# Editing a nanobody against ribosomal protein bL17

The surface that this nanobody covered on bL17, a protein of the bacterial large ribosomal subunit, ran from a partly hydrophobic helix across neighboring strands to a glutamine-bearing loop.

Target sequence: MRHKNTTKKLDREKAPRKAMLENLATSLVLYEKIVTTEAKAKTMKPLVEKLITRSKIKSVHNKQQLSQIVPDKKAVQKLLDVLGPRYKERAGGYTRIIKVGPRQGDGAKMVQIELV

Starting nanobody: QVQLQESGGGLVQAGGSLRLSCTTSGFISSIKQMSWFRQAPGEEREFVGAINRKGGKTDYADSVKGRFTISRDNAKNTFYLQMNSLKTEDTAVYYCAAMVRLGSTIYGVIFVIYWGQGTQVTVSS

Co-folded model of the target and the binder:
């Protein structure tokens, strides 16, 4: 009986959740380490790593693809000019997750996600 | 940027007390929460306790509740961890951490943690 509600909630949050994850990914690109919930970090990790992989080749096409996910122009430029070159010789694994304990209030498991 | 310096670590016998200090500098007005963590050899870094910027709200790990107290001195930009009734399992490197607000979005506030260098606490039997 519970699976129906869980699936429905995920579908209902699809657009706001996607925008939230894109905003978190943008923040990680700009600040290179951020604190968030463990669930959000694990979900955003593949998105950020995809962005870095695409940024390794500096082209109009890749810039347009990055801009569709990352609306912040400074973050797109940092991906192309800084992060892509930094990780050019690395095949994935550009982020790591460090446990930082529970959040005050609700006790949510918090982590720092950061670029290696 | 926020810079953190721990002090007050040392060797103490079980049942004893120790007070750690964490002095903060830099953009301290953006600090939302100060926390203490500890890491024993071969273990993951573990949450010990936290205090919010205004000092009215504290939270502690179950393993230290009733024995450890976090406090602050705003005039000195210093946070303290008072550790009483120390046990050998409290032996660890203790880290001060500051959770700093970077900005706000419609989906929430973005934070980062700054870490101190750590101070060793050794509790002997």
């Amino acid at each position: 009986m519970r699976h129906k509600n869980t699936t429905k909630k995920l579908d209902r949050e699809k657009a706001p959740r996607k925008a939230m994850l894109e905003n978190l990914a943008t923040s990680l690109v700009l600040y290179e380490k951020i604190v968030t919930t463990e669930a959000k970090a694990k979900t955003m990790k593949p998105l950020v790593e995809k962005l870095i992989t695409r940024s390794k080749i500096k082209s109009v096409h890749n810039k347009q693809q990055l801009s569709q996910i990352v609306p912040d122009k400074k973050a797109v430029q940092k991906l192309l000019d800084v992060l892509g070159p930094r990780y050019k010789e690395r095949a994935g694994g550009y982020t790591r997750i460090i446990k930082v304990g529970p959040r005050q209030g609700d006790g949510a498991k918090m982590v720092q996600i950061e670029l290696v | 940027q926020v810079q953190l310096q721990e002090s007050g670590g040392g060797l103490v016998q079980a049942g004893g007390s120790l007070r750690l200090s964490c002095t903060t500098s830099g953009f301290i007005s953006s600090i939302k929460q100060m926390s203490w963590f500890r890491q024993a050899p071969g273990e993951e870094r573990e949450f010990v306790g936290a205090i919010n910027r205004k000092g009215g709200k504290t939270d502690y790990a179950d393993s230290v509740k009733g024995r450890f107290t976090i406090s602050r001195d705003n005039a000195k930009n210093t946070f303290y961890l008072q550790m009483n009734s120390l046990k050998t399992e409290d032996t660890a490197v203790y880290y001060c951490a500051a959770m700093v607000r970077l900005g706000s979005t419609i989906y929430g506030v973005i934070f980062v943690i700054y870490w101190g260098q750590g101070t060793q606490v050794t509790v002997s039997s």

Residues are numbered sequentially along each chain, not by an antibody scheme. The binder's third complementarity-determining region (CDR3) lay over the target helix from Ala19 to Tyr31 and paired with the backbone of target Val35. CDR1 and CDR2 met target Gln104, and the framework covered target Val100 to Pro102.

All structures and changes in binding were predicted, not measured. Each mutant was compared with the parent sequence, meaning the best design up to that point.

## 1. Val112 to Gly

Binder Val112, in CDR3, rested against target Lys33. The glycine mutant was predicted to perform better than the parent sequence, and the edit was kept. Gly112 only grazed target Val35, and binder Ile113 lost a backbone hydrogen bond to target Gln112. These contacts did not explain the gain, though removing a β-branched side chain may have eased the local backbone.

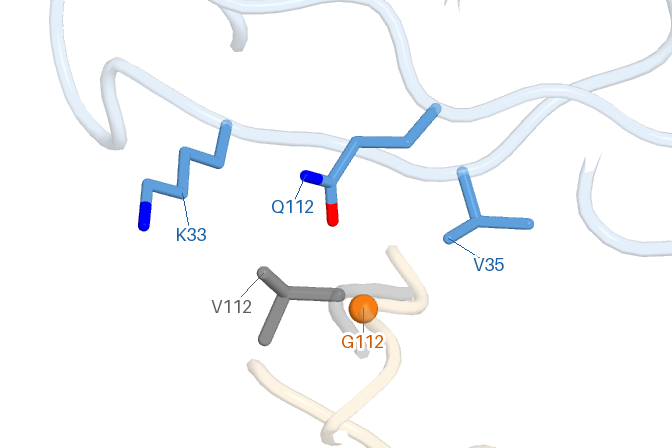
Val112 to Gly near target Lys33, Val35 and Gln112, with the old side chain gray, the new residue orange and the target blue. Dashes in these pictures mark polar contacts in a single prediction; the description keeps to bonds found in a majority of the models.

## 2. Leu102 to Asn and Tyr107 to Leu

In CDR3, Leu102 touched target Tyr31, and Tyr107 touched target Ala19 and Asn23. Together the edits lowered predicted affinity and were discarded. Asn102 had no lasting contact, and Leu107 retained only Asn23. Poorer coverage of the helix was a plausible cause, but neither edit could be singled out.

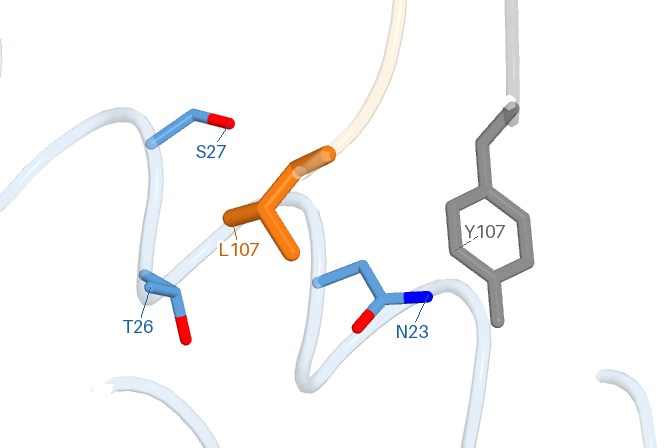
Tyr107 to Leu near target Asn23, Thr26 and Ser27, with the old binder superimposed on the new pose.

## 3. Ile51 to Ser

Binder Ile51, in CDR2, made only glancing contact with target Gln104. Serine was computed to be an affinity-enhancing change and was carried forward. Its contact with Gln104 was equally faint, so the interface offered no clear explanation.

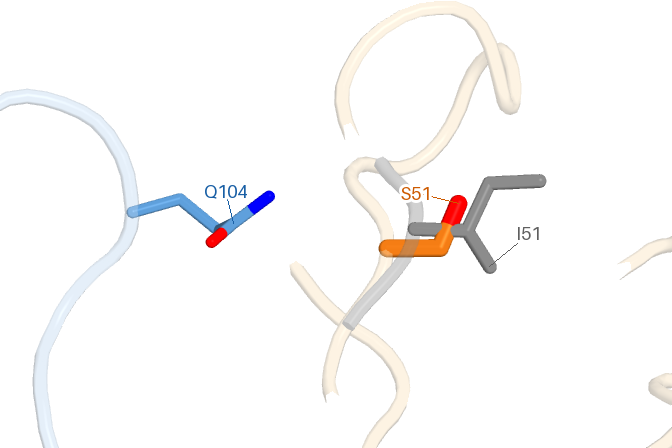
Ile51 to Ser beside target Gln104.

## 4. Gly103 to Arg, Gly112 to Ala and Ile113 to Ala

In CDR3, Gly103 brushed target Tyr31, Gly112 brushed target Val35, and Ile113 sat against target Val35, Val100 and Gln112. The edits left the modelled complex about as stable as before and were not kept.

Binder Arg103 now lay against Tyr31 and Ala112 against target Lys33, while Ala113 made backbone hydrogen bonds to Lys33 and Gln112. Binder Thr105 lost its hold on target Asn23. Gains and losses may have cancelled.

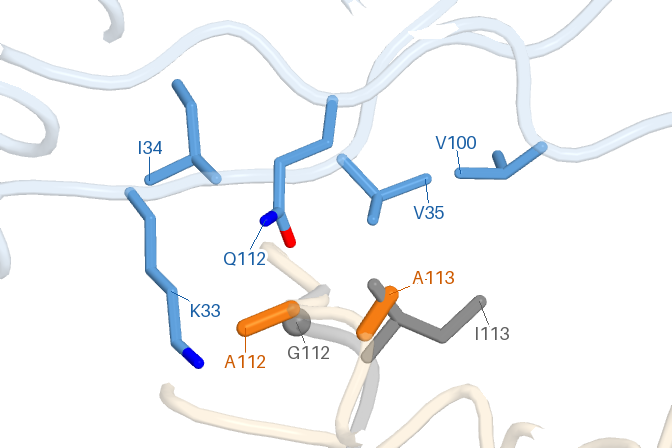
Ile113 to Ala and Gly112 to Ala near target Lys33, Val35, Val100 and Gln112.

## 5. Ile113 to Ser

Binder Ile113, resting on target Val35, Val100 and Gln112, was next changed alone. The serine mutant underperformed the parent sequence in predicted binding, so isoleucine stayed. Ser113 hydrogen-bonded to Gln112 but lost both valines, suggesting that the polar bond was a poor exchange for buried hydrophobic surface.

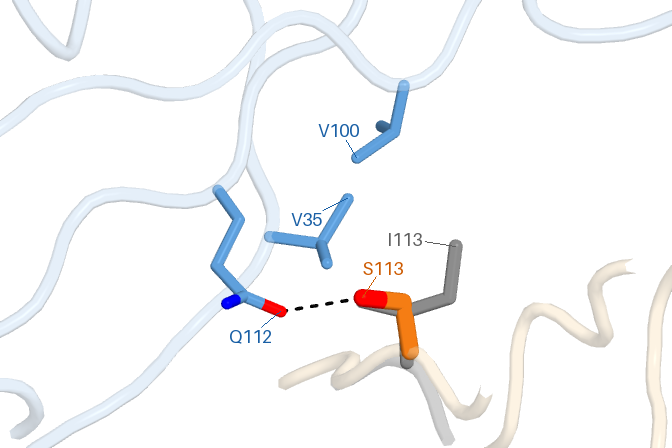
Ile113 to Ser near target Val35, Val100 and Gln112.

## 6. Gly112 to Tyr

Binder Gly112 scarcely reached target Val35. The tyrosine mutant was predicted to perform on par with the parent sequence and was set aside. Tyr112 met target Tyr31 and Lys33, and its neighbors gained contacts, but binder Thr105 and Tyr107 let go of target Asn23. The position apparently had room for a ring, so size alone was unlikely to explain glycine's advantage over valine.

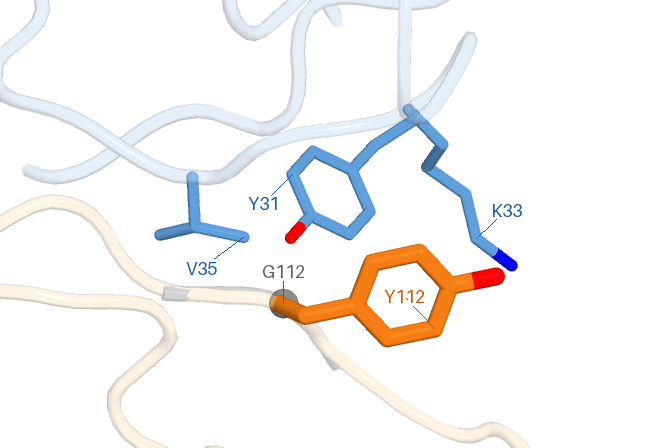
Gly112 to Tyr near target Tyr31, Lys33 and Val35.

## 7. Phe111 to Met

Binder Phe111, in CDR3, leaned on target Val35 and hydrogen-bonded to it, backbone to backbone. Methionine raised the predicted affinity and joined the parent sequence. Both interactions persisted, leaving the gain unexplained by contacts, although a flexible side chain might have fitted more comfortably.

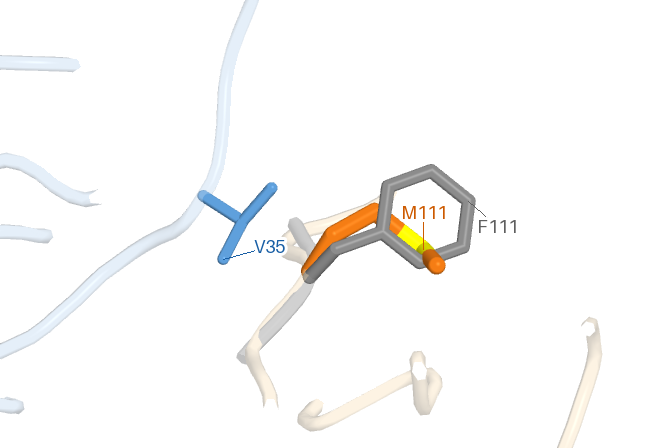
Phe111 to Met beside target Val35.

## 8. Tyr107 to Phe

Binder Tyr107 lay on target Ala19 and Asn23. Removing its hydroxyl was an affinity-neutral change in the model, and the parent sequence stood. Phe107 kept both contacts and added target Met20, while binder Ile110 gained target Ile34. The hydroxyl seemed dispensable, and the extra contacts brought no evident benefit.

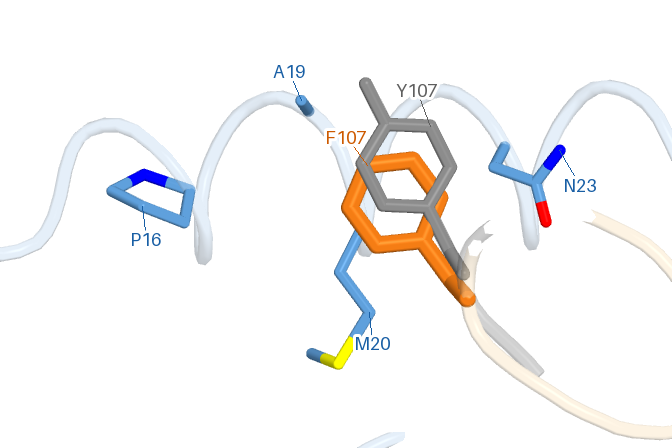
Tyr107 to Phe near target Pro16, Ala19, Met20 and Asn23.

## 9. Lys57 to Ser and Tyr107 to Phe

Binder Lys57, in CDR2, made a backbone hydrogen bond to target Gln104, while Tyr107 still covered target Ala19 and Asn23. The pair of edits was predicted to stabilize the complex, and both were kept.

Ser57 bonded to Gln104 through its side chain, and Phe107 again added target Met20. Because Phe107 alone had been neutral, the gain probably came from Ser57, by itself or in combination. A short hydroxyl group may have suited the target loop better than a long, charged lysine.

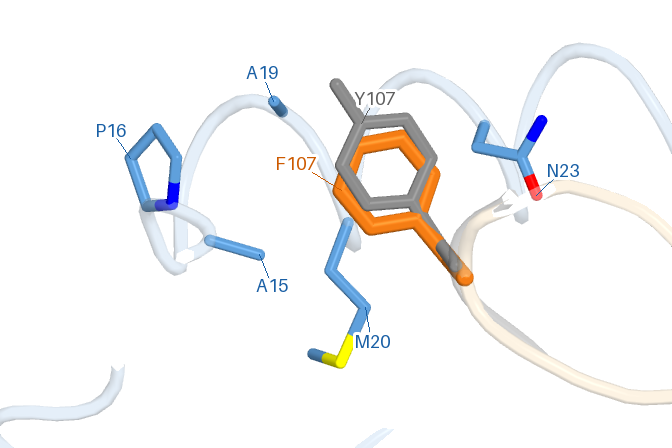
Tyr107 to Phe near target Ala15, Pro16, Ala19, Met20 and Asn23.

## 10. Ile113 to Ala

Binder Ile113 bridged target Val35 and Val100. With alanine there, the binder fell short of the parent sequence in predicted binding, and the edit was dropped. Ala113 only skimmed target Val35 and Gln112, its methyl group presumably too short to span the valines. In mutant 4, the accompanying edits may have masked this cost.

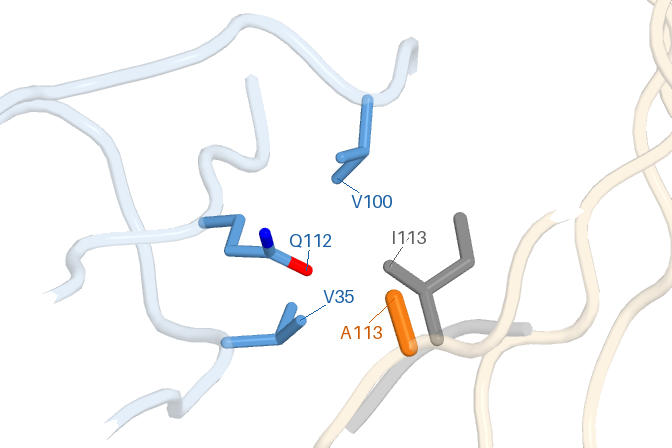
Ile113 to Ala near target Val35, Val100 and Gln112.

## 11. Met34 to Val

Binder Met34, in CDR1, had no persistent contact with the target. The valine mutant was expected to bind about as well as the parent sequence and was not retained. Val34 likewise stayed off the target, which probably explained the tolerance, although binder Met99 shifted from target Val35 to Val100.

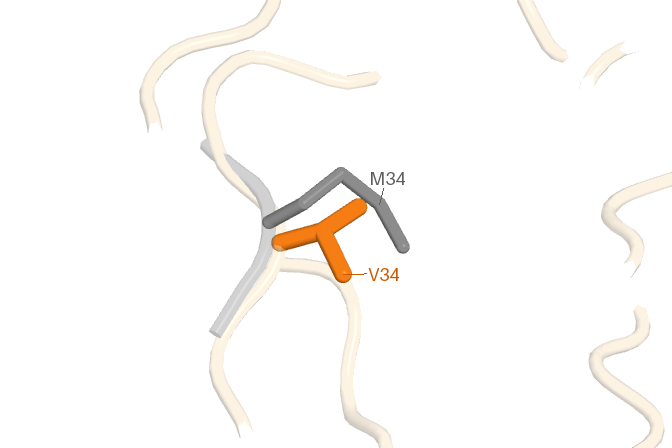
Met34 to Val, with no target residue close enough to be drawn.

## 12. Lys32 to Tyr, Gly103 to Arg and Met111 to Tyr

Binder Lys32, in CDR1, lacked a stable partner on the target. In CDR3, Gly103 grazed target Tyr31, and Met111 held target Val35 by packing and backbone pairing. The three edits raised the computed affinity and were all carried forward.

Tyr32 lay against target Arg103 and hydrogen-bonded to the backbone of target Gln104. The binder's own Arg103 bonded to target Ser27. Tyr111 preserved both Val35 interactions and reached target Arg103 and Met110. Elsewhere, binder Ile110 traded target Tyr31 for Leu24, and binder Thr105 lost its hydrogen bond to target Asn23. Aromatic rings pack well against arginine and methionine, which may have helped, but no single edit could be credited.

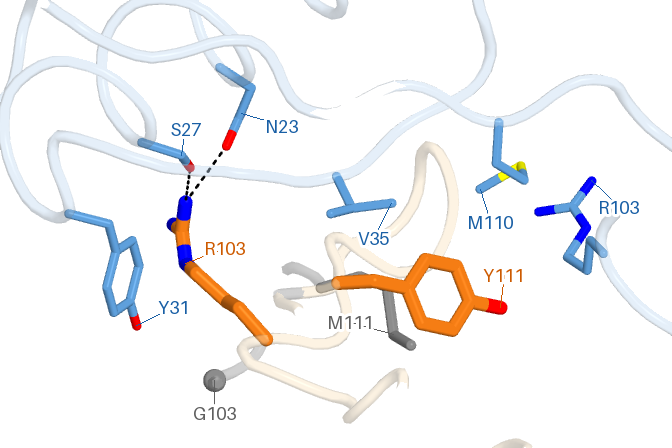
Met111 to Tyr and Gly103 to Arg near target Ser27, Tyr31, Val35, Arg103 and Met110.

## 13. Ile113 to Ala

In the new parent sequence, Ile113 still touched target Val35 and Val100. Alanine was again predicted to be an affinity-reducing change and was rejected. It made only marginal contact with target Val35 and Gln112. Binder Trp115, in the framework, picked up Val100 but apparently could not make up for the isoleucine.

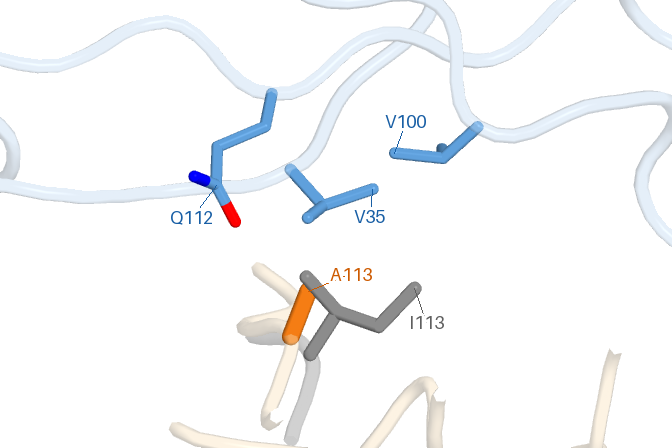
Ile113 to Ala beside target Val35, Val100 and Gln112.

## 14. Leu102 to Met

Binder Leu102 rested on target Tyr31. Methionine left the predicted stability of the complex essentially unchanged, and leucine remained. Met102 touched the same ring, suggesting that either hydrophobic side chain could serve.

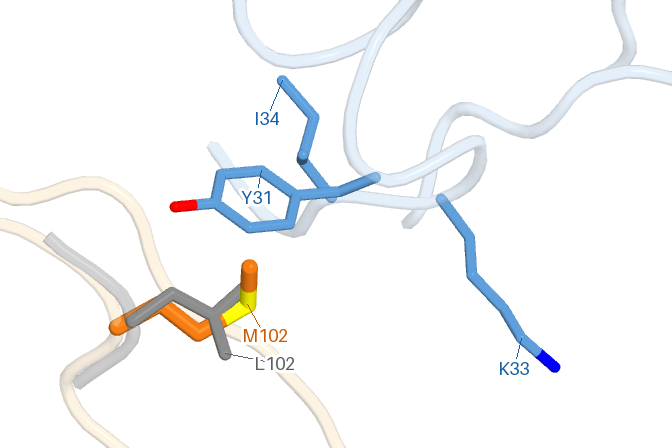
Leu102 to Met near target Tyr31, Lys33 and Ile34.

## 15. Asp59 to Ser, Phe107 to Ser and Ile113 to Thr

Binder Asp59, in CDR2, lightly touched target Pro102 and Gln104. Phe107 covered target Ala19, Met20 and Asn23, and Ile113 spanned target Val35 and Val100. This mutant was predicted to bind less well than the parent sequence and was discarded.

Ser59 hydrogen-bonded to Gln104. Ser107 kept only Met20 and added a backbone hydrogen bond to target Lys40. Thr113 kept Val35 and bonded to target Gln112 but lost Val100. The new polar bonds probably failed to repay the lost packing, though the edits' separate effects were unresolved.

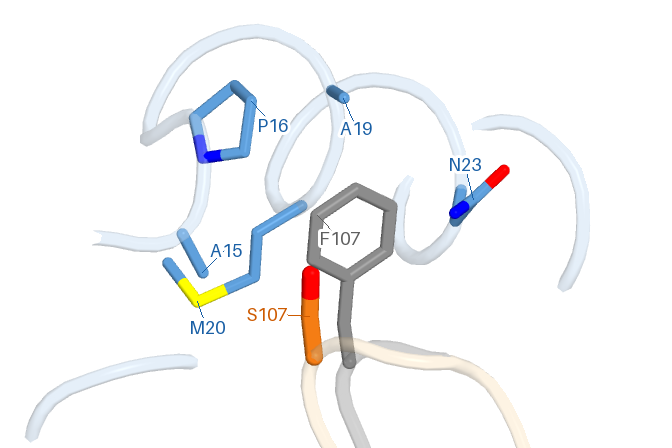
Phe107 to Ser near target Ala15, Pro16, Ala19, Met20 and Asn23.

## The final design and what the target favored

Mutant 12 was the best design overall, with a confidently modelled interface and far better predicted binding than the starting nanobody. It carried Lys32 to Tyr, Ile51 to Ser, Lys57 to Ser, Gly103 to Arg, Tyr107 to Phe, Phe111 to Tyr and Val112 to Gly.

Final sequence: QVQLQESGGGLVQAGGSLRLSCTTSGFISSIYQMSWFRQAPGEEREFVGASNRKGGSTDYADSVKGRFTISRDNAKNTFYLQMNSLKTEDTAVYYCAAMVRLRSTIFGVIYGIYWGQGTQVTVSS

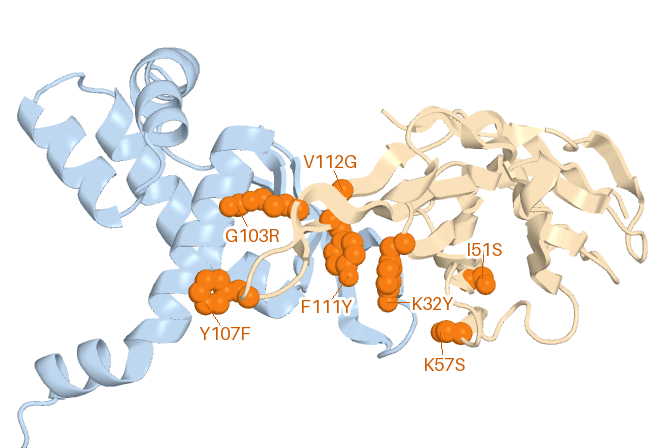
The final complex, with the target pale blue, the binder pale orange and the side chains that differ from the start as orange spheres.

On the target's strands, the predictions favored a substantial hydrophobic side chain at binder position 113, where isoleucine bridged target Val35 and Val100. Position 111 paired with the Val35 backbone and carried methionine or, alongside other edits, tyrosine. At 112, glycine was preferred to valine, and tyrosine was tolerated.

Along the helix, the favored designs had an aromatic ring at binder position 107, isoleucine at 110, and leucine or methionine at 102 against target Tyr31. At the loop, they used binder Gln33 and Ser57 to hydrogen-bond with target Gln104. Binder Tyr32 and Arg103 were favored only as a group with Tyr111, and Ser51 for reasons the contacts did not reveal.

Above all, the predictions favored keeping the target's hydrophobic patches covered, and avoiding small or polar replacements there, most clearly at binder position 113, even when they offered a new hydrogen bond.